Arginine set this site apart: several arginines lined the face of the target on which the binder was placed, interspersed with patches of leucine, isoleucine and valine. The target was a hemerythrin domain-containing protein from an Acidobacteriota bacterium, possibly one domain of a longer chain. The binder was a 65-residue miniprotein with two helices joined by a loop. Every structure and every binding effect described here came from computation, not from an experiment, and whether any of the designs binds is unknown.

Target sequence: MELRRLIASAKTTIRVNGARGAHASNAMKRHPGLVPLSRDHHHGLVLARRLILGRSTNPRADWPAERAQQVARLIDFFETDLRRHFEIEEAHVFPAAARDVRDGASRTRALIAEHEVMRGMVRDLLADPTSRLAERLTAFGELLETHIHTEERILFEQMQAACEPEVLEDLGARIADAAADTPGCRL

Starting binder sequence: MSEKEKEFWKEVEEIIEDAKFKVWLYELYLDIESSEEAEKKYSKFVEDTIDEMVEKIEELVKKFR

A model of the two together, with the target as the first chain:
């Protein structure tokens, strides 16, 4: 009974007063320089969801039912998009955050450690693409989801509040240059 | 409240907060794109996110019992 009311309240909040409503009075538009990374995060969340659930809730999505085929999808996404996304963050975003954001050095060290865990999970999947796939794919999806939450809700918002405008513009130029080195990236 | 019940409610809250975050992220994307095509996708994305939220909670209920 209490659970049904909580679910109904959450649906109402998401439809009418969700994150958009929560930000209405002091809405923080994503800085144009960070927009490419936030776009990657949106696609990463869709992948993470599918890995956690083992299926897509969109009936028109091209998502395989078999976990072994989902491994191939994860590896493809990692090699075409996520590896480069992590490298851009490590080379350009995290150094700026470590300098300008309060506690930024410790936050970015933790985020880098999560990148290393995900790199390791992909290497392990390549070495053994058959064992305990539901557990391993779910673990990857959960880590990716919480990782993106931290970057979007904590790090990027703190950077936009703490970094000088010129720093963010410069960062945006470097992110765009690094992303252009990998044409044909698709999500 | 048992330790198992505490974990159940913690997981429910996490599922709900994750759904709110995903919608907020898409709204941020809309603020950037400002296109009719992106606006059309918003309503479907919201409903898909709510459906995923409910499904995860329903799976938790099954495991809790």
């Amino acid at each position: 009974m209490e659970l049904r009311r909580l679910i109904a309240s959450a649906k109402t909040t998401i439809r009418v007063n969700g994150a958009r409503g929560a930000h209405a009075s002091n809405a923080m538009k994503r800085h144009p320089g960070l927009v490419p990374l936030s776009r990657d995060h949106h696609h990463g969340l869709v992948l993470a969801r599918r890995l956690i659930l083992g299926r897509s809730t969109n009936p028109r999505a091209d998502w395989p039912a078999e976990r072994a085929q989902q491994v191939a999808r994860l590896i493809d996404f990692f090699e075409t998009d996520l590896r480069r996304h992590f490298e851009i963050e490590e080379a350009h975003v995290f150094p700026a955050a470590a300098r300008d954001v309060r506690d930024g050095a410790s936050r970015t060290r933790a985020l880098i450690a999560e990148h290393e865990v995900m790199r390791g999970m992909v290497r392990d999947l390549l070495a053994d693409p058959t064992s305990r796939l539901a557990e391993r794919l779910t673990a990857f999806g959960e880590l990716l989801e919480t990782h993106i939450h931290t970057e979007e809700r904590i790090l990027f918002e703190q950077m936009q509040a703490a970094c000088e405008p010129e720093v963010l513009e410069d960062l945006g130029a470097r992110i765009a240059d690094a992303a252009a080195d990998t044409p044909g990236c698709r999500l | 409240m048992s330790e198992k019940e505490k974990e159940f409610w913690k997981e429910v809250e996490e599922i709900i907060e994750d759904a709110k975050f995903k919608v907020w992220l898409y709204e941020l994307y809309l603020d950037i794109e400002s296109s009719e095509e992106a606006e059309k996708k918003y309503s479907k994305f919201v409903e898909d996110t709510i459906d995923e939220m409910v499904e995860k909670i329903e799976e938790l209920v099954k495991k809790f019992r």

Each trial was compared with the parent sequence, meaning the best design so far. A mutation entered the parent sequence only when its trial came out ahead.

## Trial 1: p.Glu17Gly

The mutation p.Glu17Gly replaced a charged side chain on the binder's first helix with none at all. It came out far ahead in the prediction and was carried forward. Glu17 had made no steady contact with the target, whereas the backbone of Gly17 hydrogen-bonded to target Arg49. The modelled pose also shifted: binder Trp24 now packed on target Leu45 and His149, and binder Asp18 no longer sat near the like-charged target Glu145. Losing the side chain may have let the helix settle closer, but the shift makes it hard to credit any single contact.

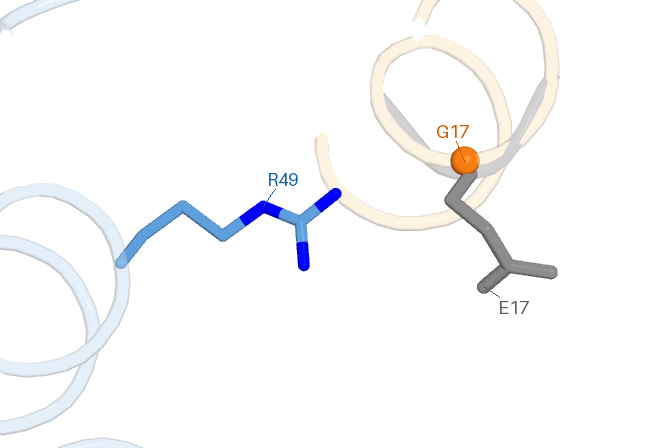
The p.Glu17Gly mutation near target Arg49, with the old side chain in gray, the new residue in orange and the target residue in blue; the old binder is laid onto the new pose. Each close-up shows one of several predicted models, with close polar atoms joined by dashes; the discussion ignores those that don't recur across predictions.

## Trial 2: p.Phe21Glu

Here p.Phe21Glu put a negative charge in place of an aromatic ring on helix 1. The predicted effect was negative, and Phe21 stayed. In the parent sequence Phe21 packed on target Leu45 and Arg49; Glu21 kept only the contact with Arg49. Its charge was opposite to that of the arginine, yet this probably did not make up for the lost packing on leucine.

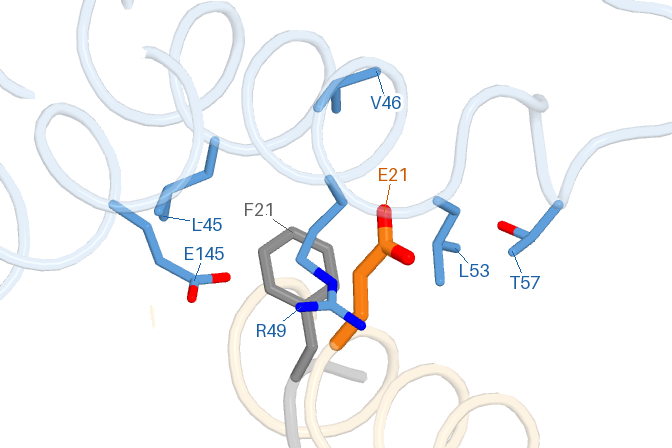
The p.Phe21Glu mutation, shown with target Leu45, Val46, Arg49, Leu53, Thr57 and Glu145.

## Trial 3: p.Glu27Lys

The mutation p.Glu27Lys reversed the charge of a helix 1 residue. It was computed to be unfavorable and was not kept. Glu27 had packed on target Gly18, its side chain had hydrogen-bonded to the backbone of target Ala19, and its own backbone had hydrogen-bonded to target Arg20. Lys27 still packed on Gly18 and reached the backbone of target Asn17 and Ala19, but the bond to Arg20 was gone. A likely reason is that a positive side chain is poorly placed in a region rich in arginine.

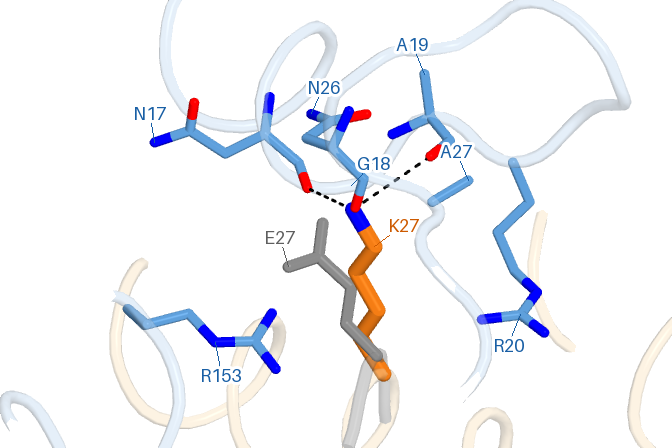
The p.Glu27Lys mutation, shown with target Asn17, Gly18, Ala19, Arg20, Asn26, Ala27 and Arg153.

## Trial 4: p.Ile16Val, p.Asp31Trp and p.Glu47Trp

Three mutations were made together: p.Ile16Val and p.Asp31Trp on helix 1, and p.Glu47Trp on helix 2. The combination came out behind in the prediction, so the parent sequence was unchanged. Val16 kept its packing on target Ala10 but lost Leu6. Asp31 had formed salt bridges with target Arg20 and Arg153; Trp31 packed on Arg30 and Arg153 instead. Glu47 had formed a salt bridge with target Arg15, on which Trp47 merely packed. Giving up two acidic side chains that faced arginines may have been costly, though the trial cannot say which mutation mattered.

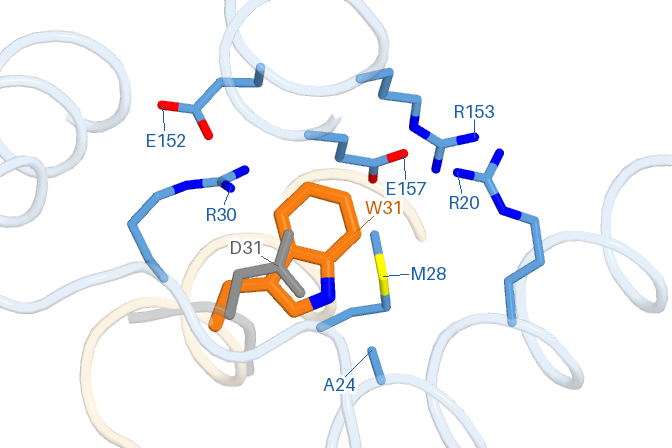
The p.Asp31Trp mutation, shown with target Arg20, Ala24, Met28, Arg30, Glu152, Arg153 and Glu157.

## Trial 5: p.Trp24Asp

The mutation p.Trp24Asp exchanged a large aromatic residue on helix 1 for a small acidic one. It was computed to be favorable and joined the parent sequence. Trp24 had packed on target Leu45 and His149, while Asp24 formed a hydrogen bond to His149. Nearby, the backbone of binder Glu14 now hydrogen-bonded to target Arg49, replacing the bond from Gly17, and Glu14 also packed on target Leu53. A compact polar group may simply suit the histidine better than a bulky ring.

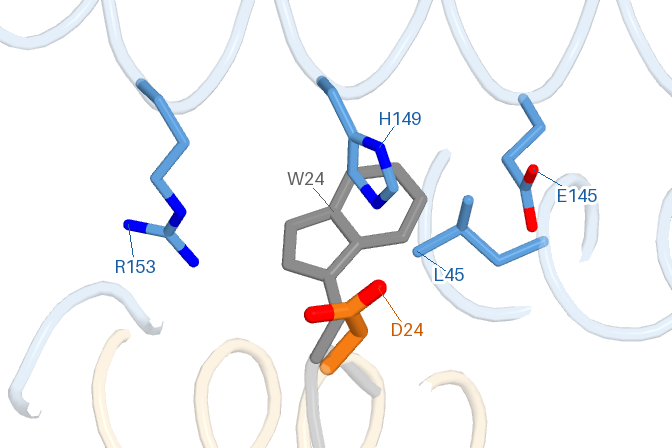
The p.Trp24Asp mutation, shown with target Leu45, Glu145, His149 and Arg153.

## Trial 6: p.Trp9Gln

Near the start of helix 1, p.Trp9Gln swapped an aromatic side chain for a polar one. The predicted effect was negative, and Trp9 was retained. Trp9 had packed on target Glu2, Leu3 and Leu6, whereas Gln9 made no steady contact. Binder Phe8 picked up packing on Leu3, evidently not enough to compensate. The leucines offer a greasy surface that glutamine probably covers poorly.

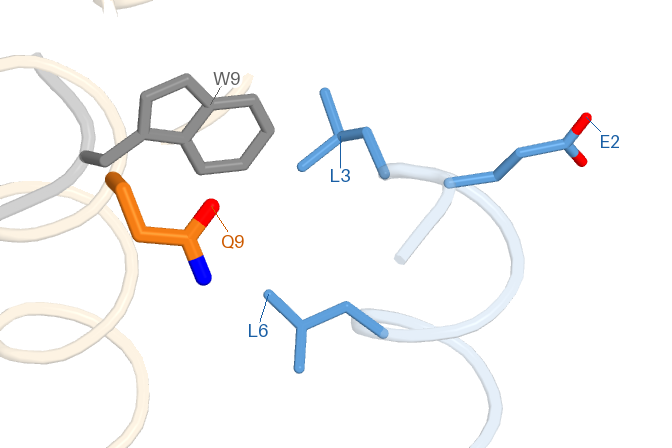
The p.Trp9Gln mutation, shown with target Glu2, Leu3 and Leu6.

## Trial 7: p.Glu27Tyr

Position 27 was revisited with p.Glu27Tyr, which introduced a large aromatic side chain. This came out far behind in the prediction and was discarded. In the parent sequence Glu27 packed on target Gly18, and its backbone hydrogen-bonded to target Arg20. With Tyr27 the modelling gave no pose that could be trusted, so there are no new contacts to interpret. Tyrosine's bulk may have been hard to fit there, but that remains a guess.

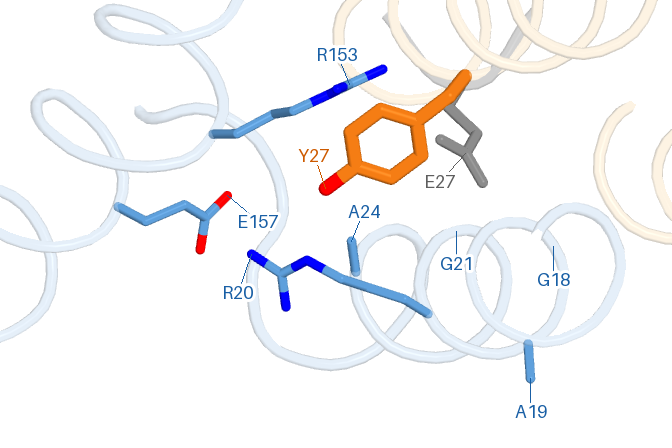
The p.Glu27Tyr mutation, shown with target Gly18, Ala19, Arg20, Gly21, Ala24, Arg153 and Glu157.

## Trial 8: p.Glu27Gln, p.Ser34Gly and p.Val61Glu

This trial joined p.Glu27Gln on helix 1, p.Ser34Gly in the loop and p.Val61Glu on helix 2. Together they came out ahead in the prediction, and all three were carried forward. Gln27 kept the packing on target Gly18 but lost the backbone bond to Arg20. Ser34 had packed on target Lys29; the backbone of Gly34 hydrogen-bonded to it instead. Val61 had made only marginal contact with target Leu3, while Glu61 packed on Leu3 and formed a salt bridge with Arg4. That new charge pair is a plausible source of the gain, but the three mutations were not separated.

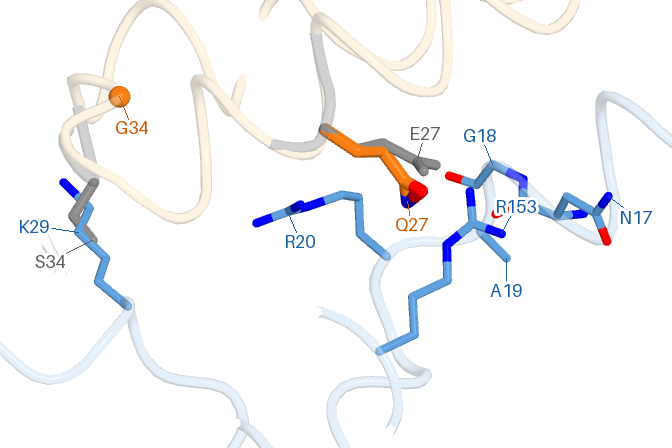
The p.Glu27Gln and p.Ser34Gly mutations, shown with target Asn17, Gly18, Ala19, Arg20, Lys29 and Arg153.

## Trial 9: p.Lys20Asp

The mutation p.Lys20Asp turned a long basic side chain on helix 1 into a short acidic one. It was computed to be unfavorable, and Lys20 stayed. Lys20 had packed on target Thr13 and Ile14. Asp20 hydrogen-bonded to target Asn17 instead, and binder Met53 lost its packing on Ile14. The shorter side chain probably could not replace the cover that lysine's carbon chain gave.

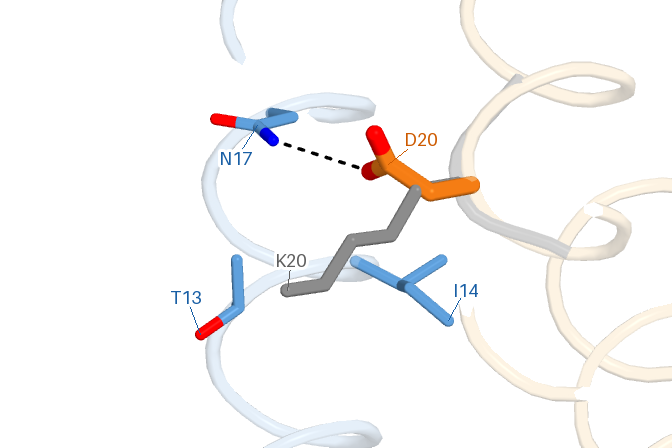
The p.Lys20Asp mutation, shown with target Thr13, Ile14 and Asn17.

## Trial 10: p.Trp9Tyr, p.Leu30Ala and p.Glu47Gln

Two helix 1 mutations, p.Trp9Tyr and p.Leu30Ala, were tested with p.Glu47Gln on helix 2. The predicted effect was strongly negative, and none was kept. Tyr9 still packed on target Leu3 and Leu6. Ala30, however, lost the packing of Leu30 on target Arg20, and Gln47 lost the salt bridge of Glu47 with target Arg15. The backbone bonds from binder Glu14 to Arg49 and from Gly34 to Lys29 also disappeared. Loss of side-chain size at 30 and of charge at 47 are both reasonable suspects, but neither was isolated.

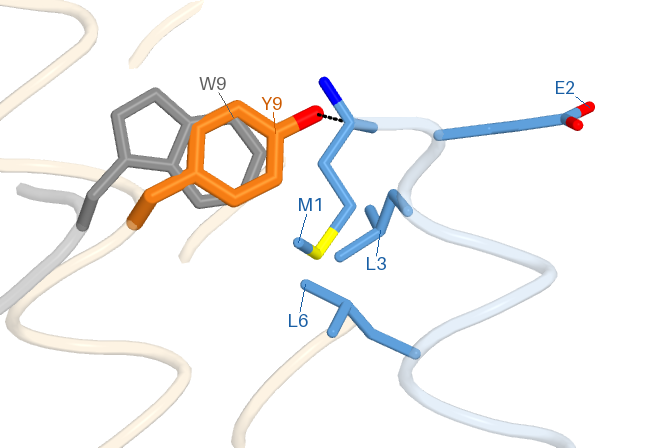
The p.Trp9Tyr mutation, shown with target Met1, Glu2, Leu3 and Leu6.

## Trial 11: p.Phe21Tyr

At position 21, p.Phe21Tyr kept the aromatic ring and added a hydroxyl group. The prediction was essentially level with the parent sequence, so Phe21 was kept. Phe21 had packed on target Leu45, Val46 and Arg49; Tyr21 held on to Val46 and Arg49. Binder Asp24 now lay near the like-charged target Glu145. Retaining an aromatic ring probably preserved most of what this position contributes.

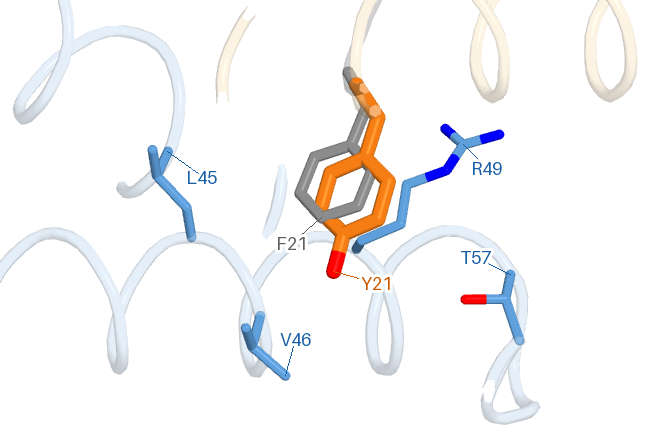
The p.Phe21Tyr mutation, shown with target Leu45, Val46, Arg49 and Thr57.

## Trial 12: p.Lys20Gln, p.Leu25Lys and p.Glu47Asp

The mutations p.Lys20Gln and p.Leu25Lys on helix 1 were combined with p.Glu47Asp on helix 2. The set came out far behind in the prediction and was dropped. Gln20 packed on target Ile14 and gained packing and a hydrogen bond at Asn17, but lost Thr13. Leu25 had packed on target His42, Leu45 and Val46; Lys25 kept only His42. Asp47 preserved the salt bridge with target Arg15. A charged side chain beside Leu45 and Val46 is a likely contributor, though the mutations were not tested singly.

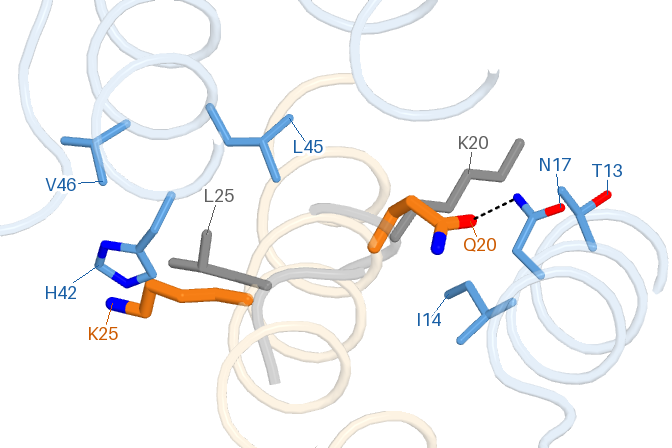
The p.Lys20Gln and p.Leu25Lys mutations, shown with target Thr13, Ile14, Asn17, His42, Leu45 and Val46.

## Trial 13: p.Ile50Thr

On helix 2, p.Ile50Thr replaced a greasy side chain with a smaller, more polar one. The predicted effect was negative, and Ile50 remained. Ile50 had packed on target Lys11, Ile14 and Arg15, while Thr50 touched only Lys11. Losing the hydrophobic contact with Ile14 offers a simple explanation.

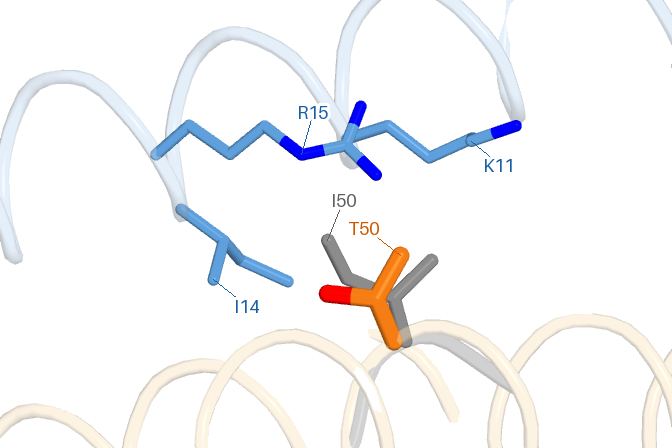
The p.Ile50Thr mutation, shown with target Lys11, Ile14 and Arg15.

## Trial 14: p.Ala19Leu

The mutation p.Ala19Leu enlarged a small residue on helix 1. It was computed to be unfavorable and was rejected. Ala19 had only brushed target Ile14, and Leu19 made no steady contact at all. Binder Met53 also lost its packing on Ile14. The extra bulk may have disturbed the fit, but the contacts explain this result only in part.

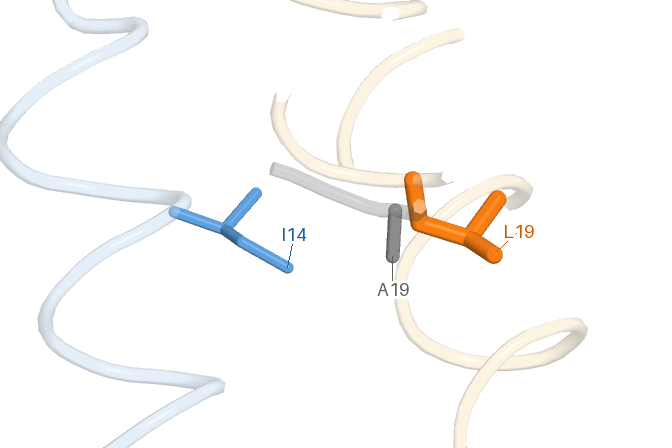
The p.Ala19Leu mutation, shown with target Ile14.

## Trial 15: p.Asp18Asn, p.Leu30Glu and p.Ile32Met

Three helix 1 mutations were combined: p.Asp18Asn, p.Leu30Glu and p.Ile32Met. The trial came out behind in the prediction, leaving the parent sequence as it was. Asn18 gained a hydrogen bond to target Arg49, which Asp18 had only grazed. Glu30 lost the packing of Leu30 on target Arg20 and formed no salt bridge in return. Met32 packed on target Val35 and Ser38, giving up the contact of Ile32 with Arg39. The loss at position 30 may have outweighed the gain at 18, but the combination leaves this open.

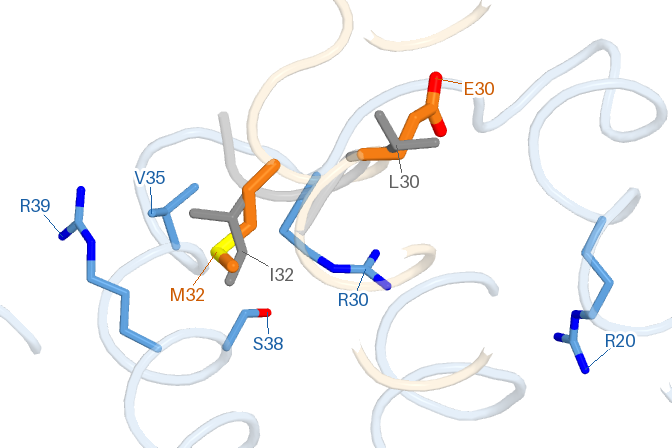
The p.Ile32Met and p.Leu30Glu mutations, shown with target Arg20, Arg30, Val35, Ser38 and Arg39.

## Trial 16: p.Leu28Val

The mutation p.Leu28Val shortened a hydrophobic side chain on helix 1. The predicted effect was neutral, and Leu28 was kept. Leu28 had packed on target His41, His42 and Glu152, whereas Val28 packed on His42 alone. The remaining hydrophobic contact may have sufficed, although the contacts alone would have suggested some loss.

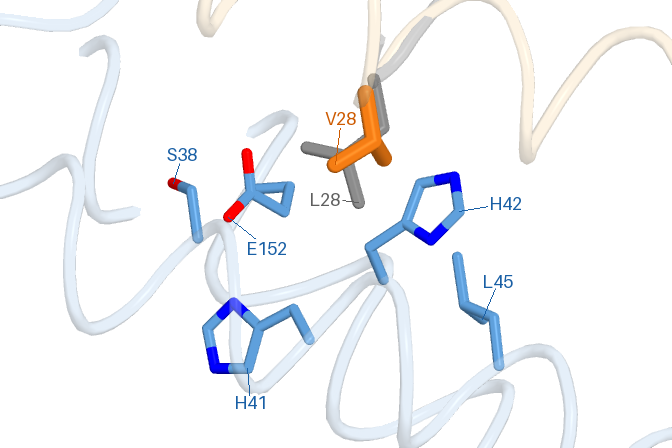
The p.Leu28Val mutation, shown with target Ser38, His41, His42, Leu45 and Glu152.

## Trial 17: p.Ile50Val

Position 50 was tested again with p.Ile50Val, a slightly smaller hydrophobic residue. The prediction showed no real difference, and the parent sequence stood. Val50 kept the packing on target Lys11 and Ile14 but lost Arg15, while binder Val54 gained packing on Lys11. Unlike threonine, valine stayed greasy and held Ile14, which probably explains why little changed.

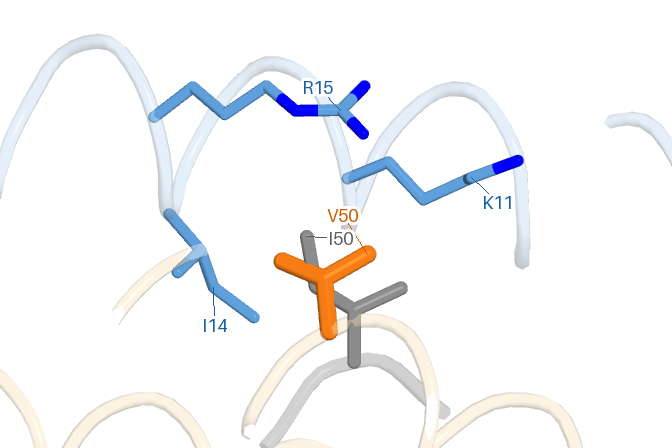
The p.Ile50Val mutation, shown with target Lys11, Ile14 and Arg15.

## Final design

The best design was the parent sequence as it stood after trial 8, carrying p.Glu17Gly, p.Trp24Asp, p.Glu27Gln, p.Ser34Gly and p.Val61Glu. It came out far ahead of the starting design in the prediction.

Final binder sequence: MSEKEKEFWKEVEEIIGDAKFKVDLYQLYLDIEGSEEAEKKYSKFVEDTIDEMVEKIEELEKKFR

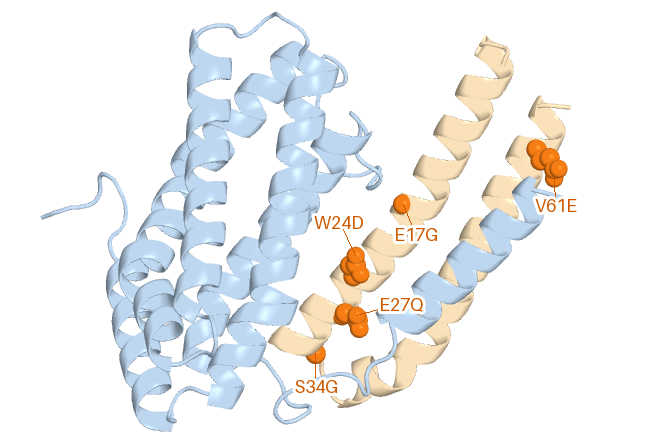
The whole final complex, with the target in pale blue, the binder in pale orange and the side chains that differ from the start as orange spheres.

## What this target wants from a binder

The predictions favored a hydrophobic core flanked by acidic residues. On helix 1, position 9 called for an aromatic side chain against target Leu3 and Leu6: glutamine was unfavorable, and tyrosine was tried only in a losing combination. Position 21 also wanted an aromatic ring, with phenylalanine and tyrosine about equal and glutamate worse. Position 28 accepted leucine or valine. On helix 2, position 50 accepted isoleucine or valine against target Ile14, but not threonine.

Elsewhere on helix 1, the predictions favored glycine at 17, alanine over leucine at 19, lysine over aspartate at 20, and aspartate over tryptophan at 24. Position 27 tolerated glutamine within a winning combination, whereas lysine was unfavorable and tyrosine much more so.

Acidic side chains at 31, 47 and 61 faced target arginines, and keeping them looks sensible, as does keeping leucine at 25 and 30. That advice rests on mutations made in groups, so it is less certain. What the predictions most clearly advise against is putting polar or charged groups where the binder covers the target's leucines and isoleucine, and adding bulk at positions 19 and 27.